# Designing a nanobody against a RelE/ParE family toxin

The target, a type II toxin-antitoxin system RelE/ParE family toxin from Alphaproteobacteria: MAKSRLEWREAARADLLAIVDYISDDNPDAALALLDDVEAKATQLVDNPKMYQAGRVAGTREMLVRKSYIVVYAEDARAVTILRVLHAAQMWPR

The starting nanobody: EVQLVESGGGLVQAGGSLRLSCVASGISIRTHYMAWYRQPPGNERDWVATIFGSLTLYADSVKGRFTVSRDNAKNTLYLQMNSLEPEDTATYYCWDKRKKIWGQGTLVTVSS

Co-folded model of the target and the binder:
């Protein structure tokens, strides 16, 4: 059986870019460090896709990063898919 | 002094490929939000692709055909353009958001 893959929805890429862009105006190294941290934690989901609780939307799970960011993902036998990256106070799915 | 210098443009037949380069000097681009834009003749400058660290994002019109990348050791941003179409004809510009600077541009002409 092929190993599960990590996939990123384009909306999630755009979300993450907006977050790191905002941080990079004042602290480019911190922005890059956050990006690396989110990517590393997302990669770890491949090995343990049910590690985090079911999310507010059916079929999703939510991974909290640094208390401030929520990575919304879905998982099945084939892949872990990163759907959105939100600030913890953001209203989503709205 | 901070400068971005694009190169690699030229005349190419539809279906062909080109790789553009943007060499940065006076800054390290490792931690920078960088982008490629293009300005078709007689038109506004349009966004093409963005890169920050390993994160990339593309305009719908180029997805699957163009790839942005960076070589930090050479302080150079690249745009690999495959399956070129006449509507890709434009002057291509490299942009650094942090310094708010543009390169001089490199012209790409795609003939049918």
């Amino acid at each position: 059986m092929a190993k599960s893959r990590l996939e990123w929805r384009e909306a999630a890429r755009a979300d993450l870019l907006a977050i790191v862009d905002y941080i990079s105006d004042d602290n480019p190294d911190a922005a890059l460090a956050l990006l690396d941290d989110v990517e590393a934690k997302a990669t770890q989901l491949v090995d343990n896709p049910k590690m985090y609780q079911a999310g507010r939307v059916a079929g999703t799970r939510e991974m909290l990063v640094r208390k401030s960011y929520i990575v919304v993902y879905a998982e099945d036998a084939r892949a872990v898919t990163i759907l959105r990256v939100l600030h913890a106070a953001q209203m989503w799915p709205r | 002094e901070v400068q971005l210098v694009e190169s690699g443009g030229g005349l190419v037949q539809a279906g062909g490929s080109l790789r553009l380069s943007c060499v940065a000097s006076g800054i390290s681009i490792r931690t920078h939000y960088m982008a490629w834009y293009r300005q078709p003749p007689g038109n506004e400058r349009d966004w093409v692709a963005t890169i920050f660290g390993s994160l990339t994002l593309y305009a719908d019109s180029v997805k699957g055909r163009f790839t942005v990348s960076r070589d930090n050791a050479k302080n150079t941003l690249y745009l690999q353009m495959n399956s070129l179409e006449p509507e890709d004809t434009a002057t291509y510009y490299c942009w650094d958001k942090r310094k708010k600077i543009w390169g001089q541009g490199t012209l790409v002409t795609v003939s049918s």

The site is helical. It offers nonpolar side chains, including Leu16, Leu17, Val20, Pro28, Leu32 and Leu35, and charged ones, including Glu10, Arg13, Asp21, Asp29 and Glu39.

Every structure and change in binding described here is computed, not measured. Numbering runs sequentially along each chain, without an antibody scheme. All replacements are in the nanobody, and each design is compared with the parent sequence, the best so far.

## Y33D and G53D

Problem: What do Y33D and G53D do to the predicted strength of the complex?

Solution: They weaken it greatly, leaving no reliable pose. In the parent, CDR1's Tyr33 lies against target Leu17 and Asp21, while CDR2's Gly53 grazes Leu32 and Leu35. Both new carboxylates plausibly suit this greasy, acidic surface poorly.

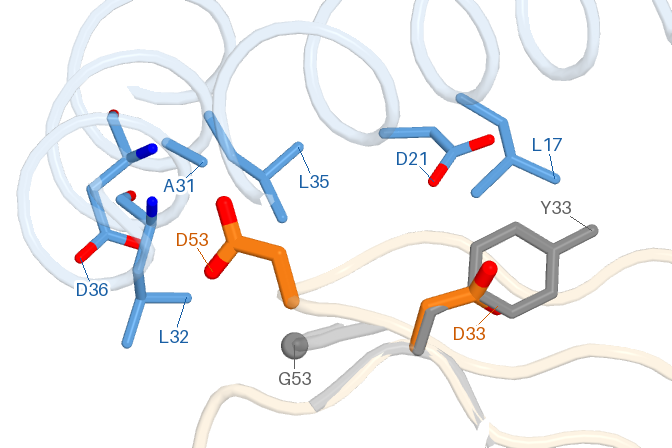
Y33D and G53D overlaid on the parent's pose near Leu17, Asp21 and Leu32, with old side chains gray, new ones orange and target residues blue. In every panel, a dashed line is a polar contact in that particular model; a bond that most other predictions lack is treated as absent in the text.

## T31L and L55Y

Problem: What is the predicted binding outcome of T31L with L55Y?

Solution: A large reduction, with no dependable placement. CDR1's Thr31 ordinarily meets target Pro28 and Leu32, and CDR2's Leu55 nestles among Arg13, Leu16, Leu17 and Leu35. Either larger side chain could crowd its neighbors.

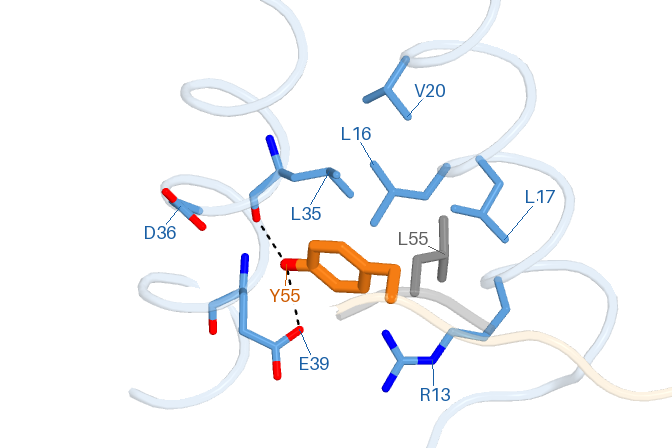
L55Y beside target Arg13, Leu16, Leu17 and Leu35.

## Y33R and F52Y

Problem: What happens to binding in the Y33R, F52Y variant?

Solution: It is predicted to fall. Arg33 keeps target Leu17 and forms a salt bridge with Asp21. In CDR2, however, Tyr52 retains Val20 and reaches Leu17 while giving up Phe52's contacts with Ser24, Ala31 and Leu32. Thr31 also leaves Pro28, so lost packing may outweigh the charge pair.

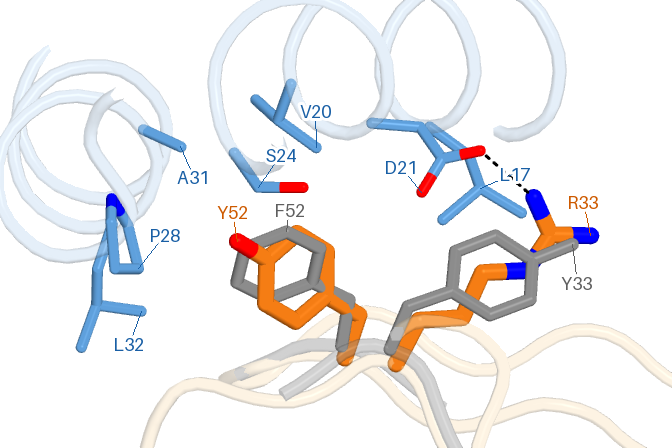
Y33R and F52Y near target Leu17, Val20, Asp21 and Leu32.

## T50G

Problem: What does T50G do to the modelled strength of the complex?

Solution: It weakens it. CDR2's Thr50 rests on target Leu17, whereas glycine makes no lasting contact. Tyr33 loses Asp21, and CDR3's Arg98 trades Pro28 for Asp25. Removing the side chain may loosen the surrounding structure.

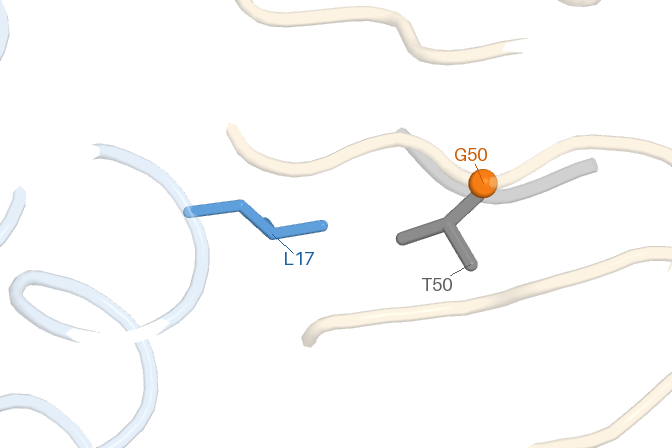
T50G beside target Leu17.

## L55I and Y58S

Problem: What is the expected binding outcome of L55I with Y58S?

Solution: No meaningful shift. Ile55 meets the same target residues as leucine. CDR2's Tyr58 only brushes Glu10, so serine's lack of contact probably costs little. The parent stands.

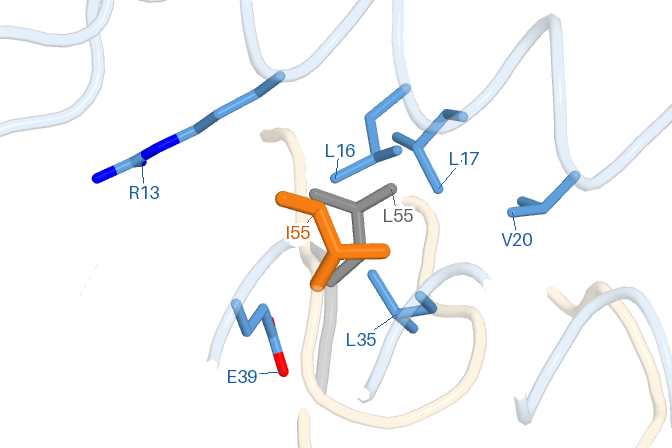
L55I among target Arg13, Leu16, Leu17 and Leu35.

## L55I

Problem: What happens to binding with L55I alone?

Solution: It likely stays put, and the parent is unchanged. Ile55 holds target Leu16, Leu17 and Leu35 but releases Arg13. Phe52 exchanges Ala31 for Leu17 and Asp21, and Thr50 slips off Leu17. The patch seems to accept either of these similarly sized aliphatic residues.

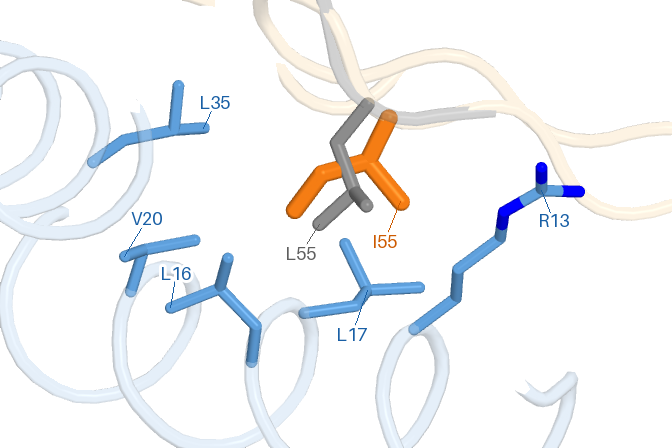
L55I with target Leu16, Leu17 and Leu35.

## F52K

Problem: What does F52K do to the computed strength of the complex?

Solution: It weakens it sharply, and no trustworthy pose emerges. Phe52 covers target Val20, Ser24, Ala31 and Leu32. Lysine probably fails to replace the ring's broad surface and brings a charge into a mostly nonpolar hollow.

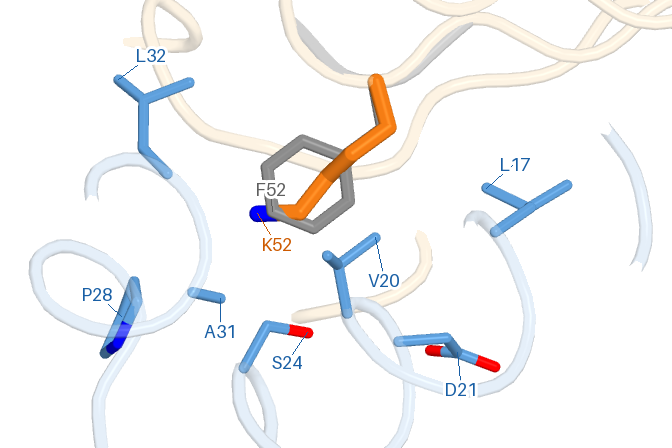
F52K overlaid on the parent's pose near target Val20, Ala31 and Leu32.

## F52H and L57N

Problem: What is the predicted binding outcome of F52H with L57N?

Solution: A steep reduction, with the pose uncertain. The pair removes both the phenyl ring and CDR2's Leu57, which lies along target Arg13, Ala14 and Leu17. Polar substitutes presumably cover these surfaces poorly, though their effects cannot be separated.

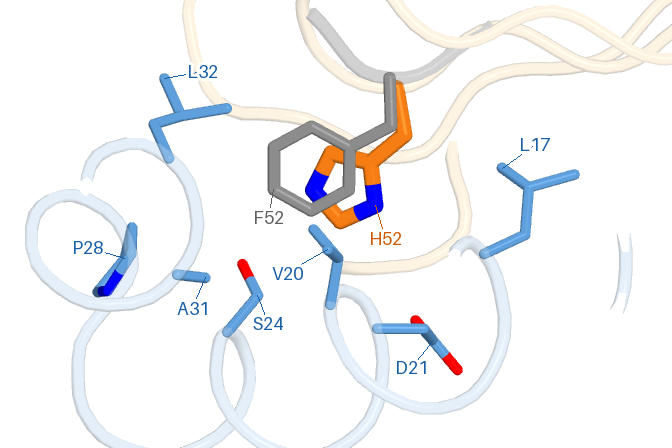
F52H near target Val20, Ser24, Ala31 and Leu32.

## T31N and T50S

Problem: What happens to binding in the T31N, T50S variant?

Solution: It likely goes up, and this design becomes the parent sequence. Asn31 keeps target Pro28 and exchanges Leu32 packing for a hydrogen bond to Asp29. Ser50 only skims Leu17. Elsewhere, Phe52 gains Leu35, Arg98 bonds to Asp25's backbone, and Arg30 leaves Leu32. An amide suits the acidic Asp29, but neither replacement can be credited alone.

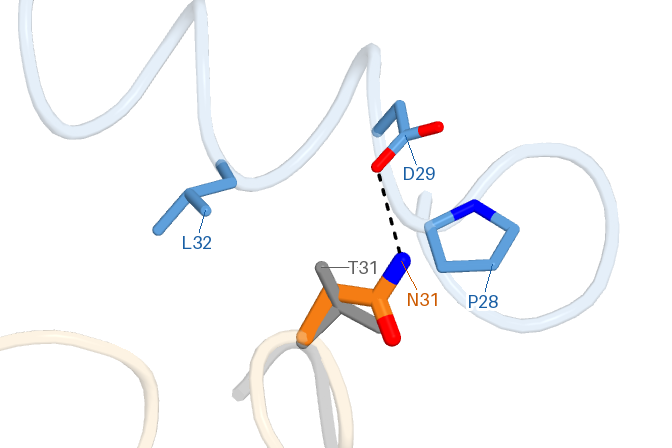
T31N beside target Pro28, Asp29 and Leu32.

## Y33I

Problem: What does Y33I do to the predicted strength of the complex?

Solution: It strengthens it, and Ile33 joins Asn31 and Ser50 in the parent sequence. Isoleucine touches target Leu17 and Asp21 just as tyrosine does, while Phe52 loses Ser24 and Leu57 loses Leu17. These contacts do not explain the gain; a compact, branched side chain may simply fit better.

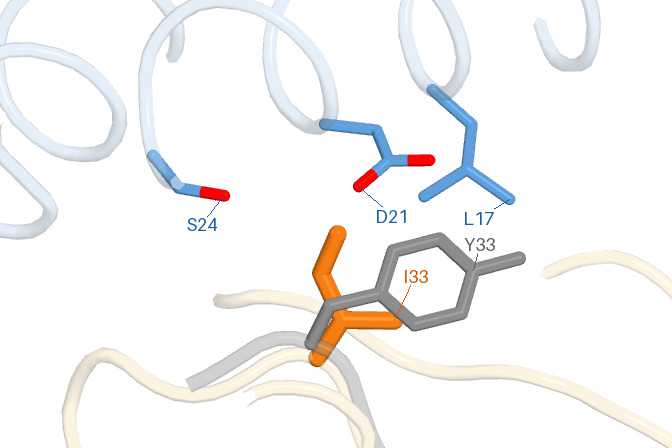
Y33I beside target Leu17 and Asp21.

## F52L

Problem: What is the modelled binding outcome of F52L?

Solution: A reduction. Leu52 keeps target Val20, Leu32 and Leu35 but misses Ala31. Being nonpolar is apparently not enough, and the larger ring may fill this hollow more completely.

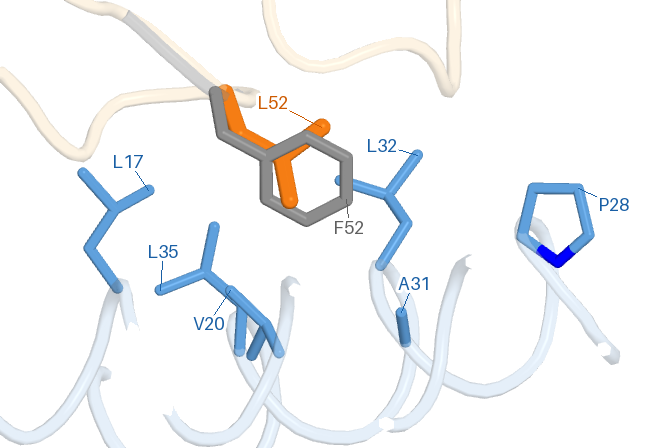
F52L among target Val20, Ala31, Leu32 and Leu35.

## S54R and L55I

Problem: What happens to binding in the S54R, L55I variant?

Solution: It likely goes down. In CDR2, Ser54's hydrogen bond to target Glu39 becomes a salt bridge, and Ile55 keeps leucine's partners. Arg30 and Asn31 gain Leu32, but Ile33 moves from Leu17 to Val20 and Leu57 loses Arg13. That rearrangement may account for the decline.

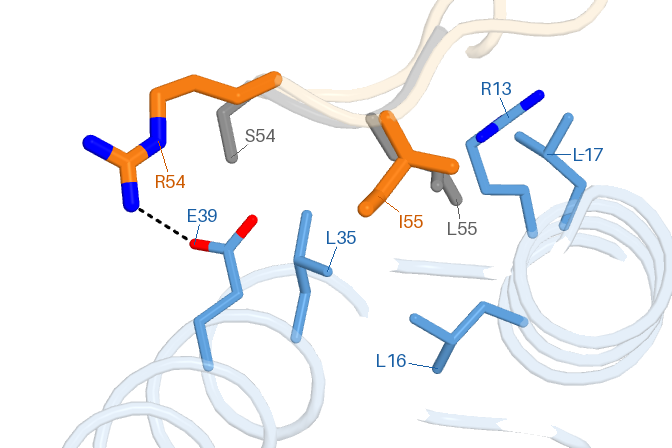
S54R and L55I near target Leu17, Leu35 and Glu39.

## L55I and L57I

Problem: What do L55I and L57I do to the expected strength of the complex?

Solution: They weaken it greatly. Ile55 preserves its contacts, but Ile57 touches only target Leu17, abandoning Leu57's stretch along Glu10, Arg13 and Ala14. Since L55I is neutral in an earlier parent, suspicion falls on position 57, where branching near the backbone may fit badly.

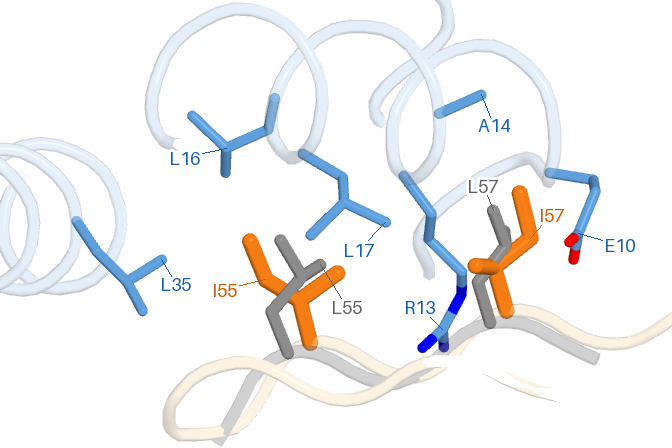
L55I and L57I near target Glu10, Arg13, Ala14 and Leu17.

## N31T and G53R

Problem: What is the predicted binding outcome of N31T with G53R?

Solution: A large reduction. Arg53 presses on target Leu32 and Leu35, which glycine merely grazes, and pairs with Asp36. Thr31 swaps Pro28 and the Asp29 hydrogen bond for Leu32. Arg30's salt bridge to Asp29 also goes, Leu55 loses Leu35, and Leu57 loses Arg13. The new bulk may displace the loops, though restoring threonine could contribute.

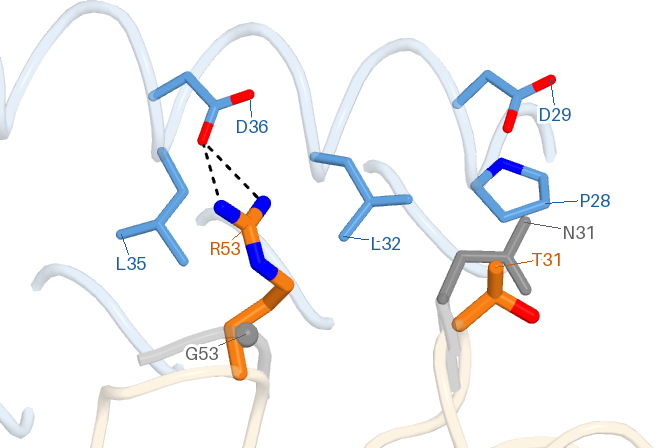
N31T and G53R near target Asp29, Leu32, Leu35 and Asp36.

## S54R

Problem: What happens to binding with S54R alone?

Solution: It likely holds steady, and the parent keeps Ser54. A salt bridge to target Glu39 replaces the hydrogen bond, perhaps gaining little because water competes for both charges. Two individually tolerated replacements, S54R and L55I, thus need not be tolerated together.

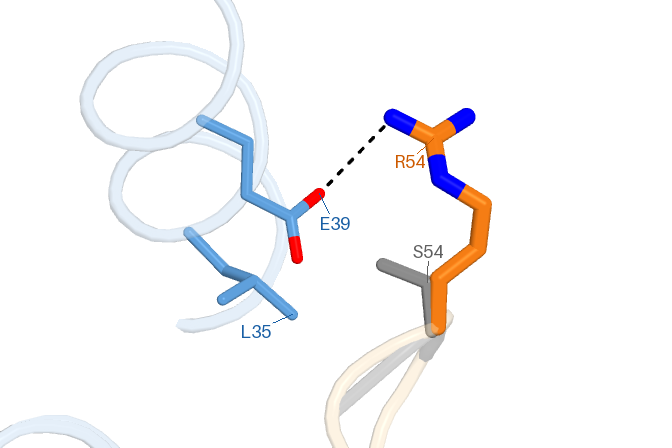
S54R near target Leu35 and Glu39.

## I33M and F52Y

Problem: What do I33M and F52Y do to the computed strength of the complex?

Solution: They weaken it severely. Met33 keeps target Leu17 and Asp21, and Tyr52 keeps the ring's contacts while hydrogen bonding to the backbone of Pro28 and Leu32. CDR3's Lys97 also pairs with Asp25. Yet Arg30 and Asn31 both lose Asp29, and Asn31 leaves Pro28. Both Tyr52 designs pull position 31 off Pro28, suggesting the hydroxyl disturbs CDR1, although neither isolates it.

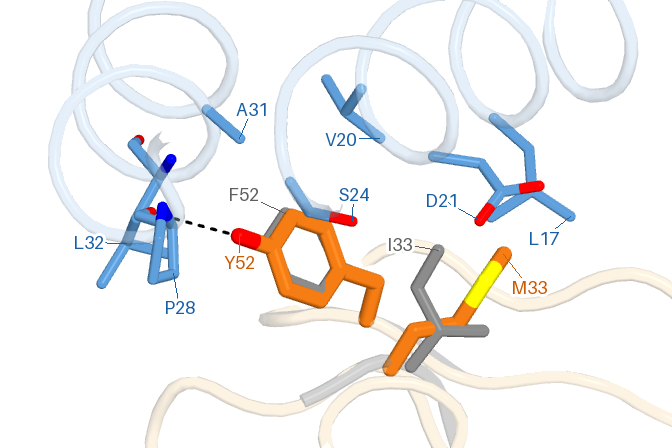
I33M and F52Y near target Leu17, Asp21, Pro28 and Leu32.

## L55Y

Problem: What is the expected binding outcome of L55Y alone?

Solution: A large reduction, without a credible pose. Tyrosine is probably too bulky and polar for Leu55's place among target Arg13, Leu16, Leu17 and Leu35. This replacement could by itself explain the earlier loss with T31L.

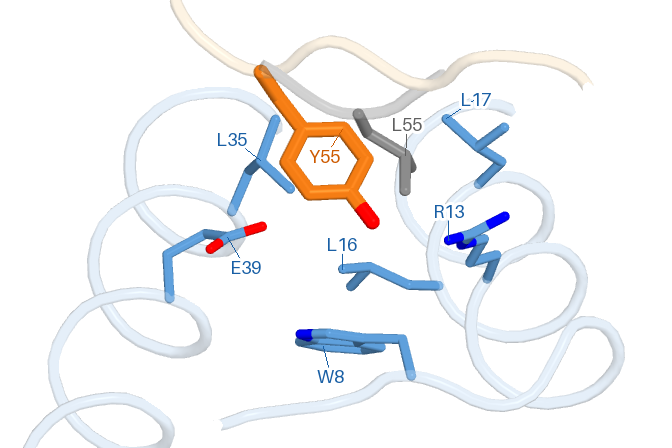
L55Y among target Arg13, Leu16, Leu17 and Leu35.

## The resulting nanobody

The best design carries T31N, Y33I and T50S: EVQLVESGGGLVQAGGSLRLSCVASGISIRNHIMAWYRQPPGNERDWVASIFGSLTLYADSVKGRFTVSRDNAKNTLYLQMNSLEPEDTATYYCWDKRKKIWGQGTLVTVSS

It is predicted to bind far better than the starting nanobody, with moderate confidence in the modelled interface.

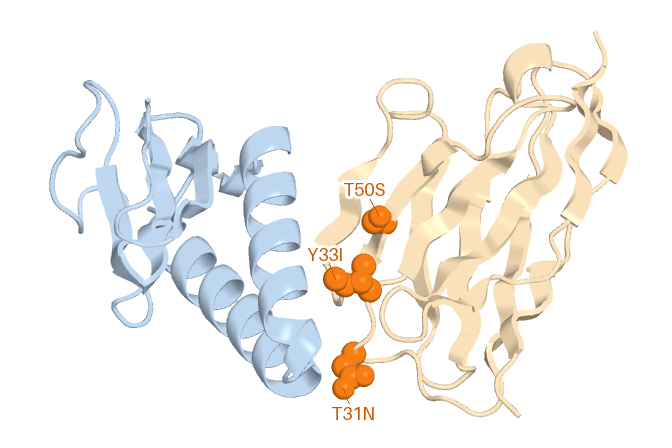
The final complex, target in pale blue and nanobody in pale orange, with side chains that differ from the start as orange spheres.

## What this target wants from a binder

The predictions favor a closely fitted nonpolar center. Binder Phe52 covers target Val20, Ala31, Leu32 and Leu35. Leucine, or isoleucine with no gain, fits position 55 against Leu16, Leu17 and Leu35. Leu57 follows Glu10, Arg13 and Ala14, and the compact Ile33 sits against Leu17 and Asp21.

Around that center, they favor hydrogen-bond donors and positive charges facing the target's acids. Binder Arg30 and Asn31 meet Asp29, Ser54 meets Glu39, Lys97 meets Asp21, and framework Lys63 meets Glu10, while Arg98 bonds to the backbone of Ser24 and Asp25. Serine at position 50 is favored in combination with Asn31.

The predictions disfavor lysine or leucine at 52, tyrosine at 55 and glycine at 50. Paired replacements also argue, less directly, against charges at 33 or 53, tyrosine or histidine at 52, and changing Leu57. None of the added salt bridges comes with better predicted binding, so preserving the packing and the hold on Asp29 appears to matter more.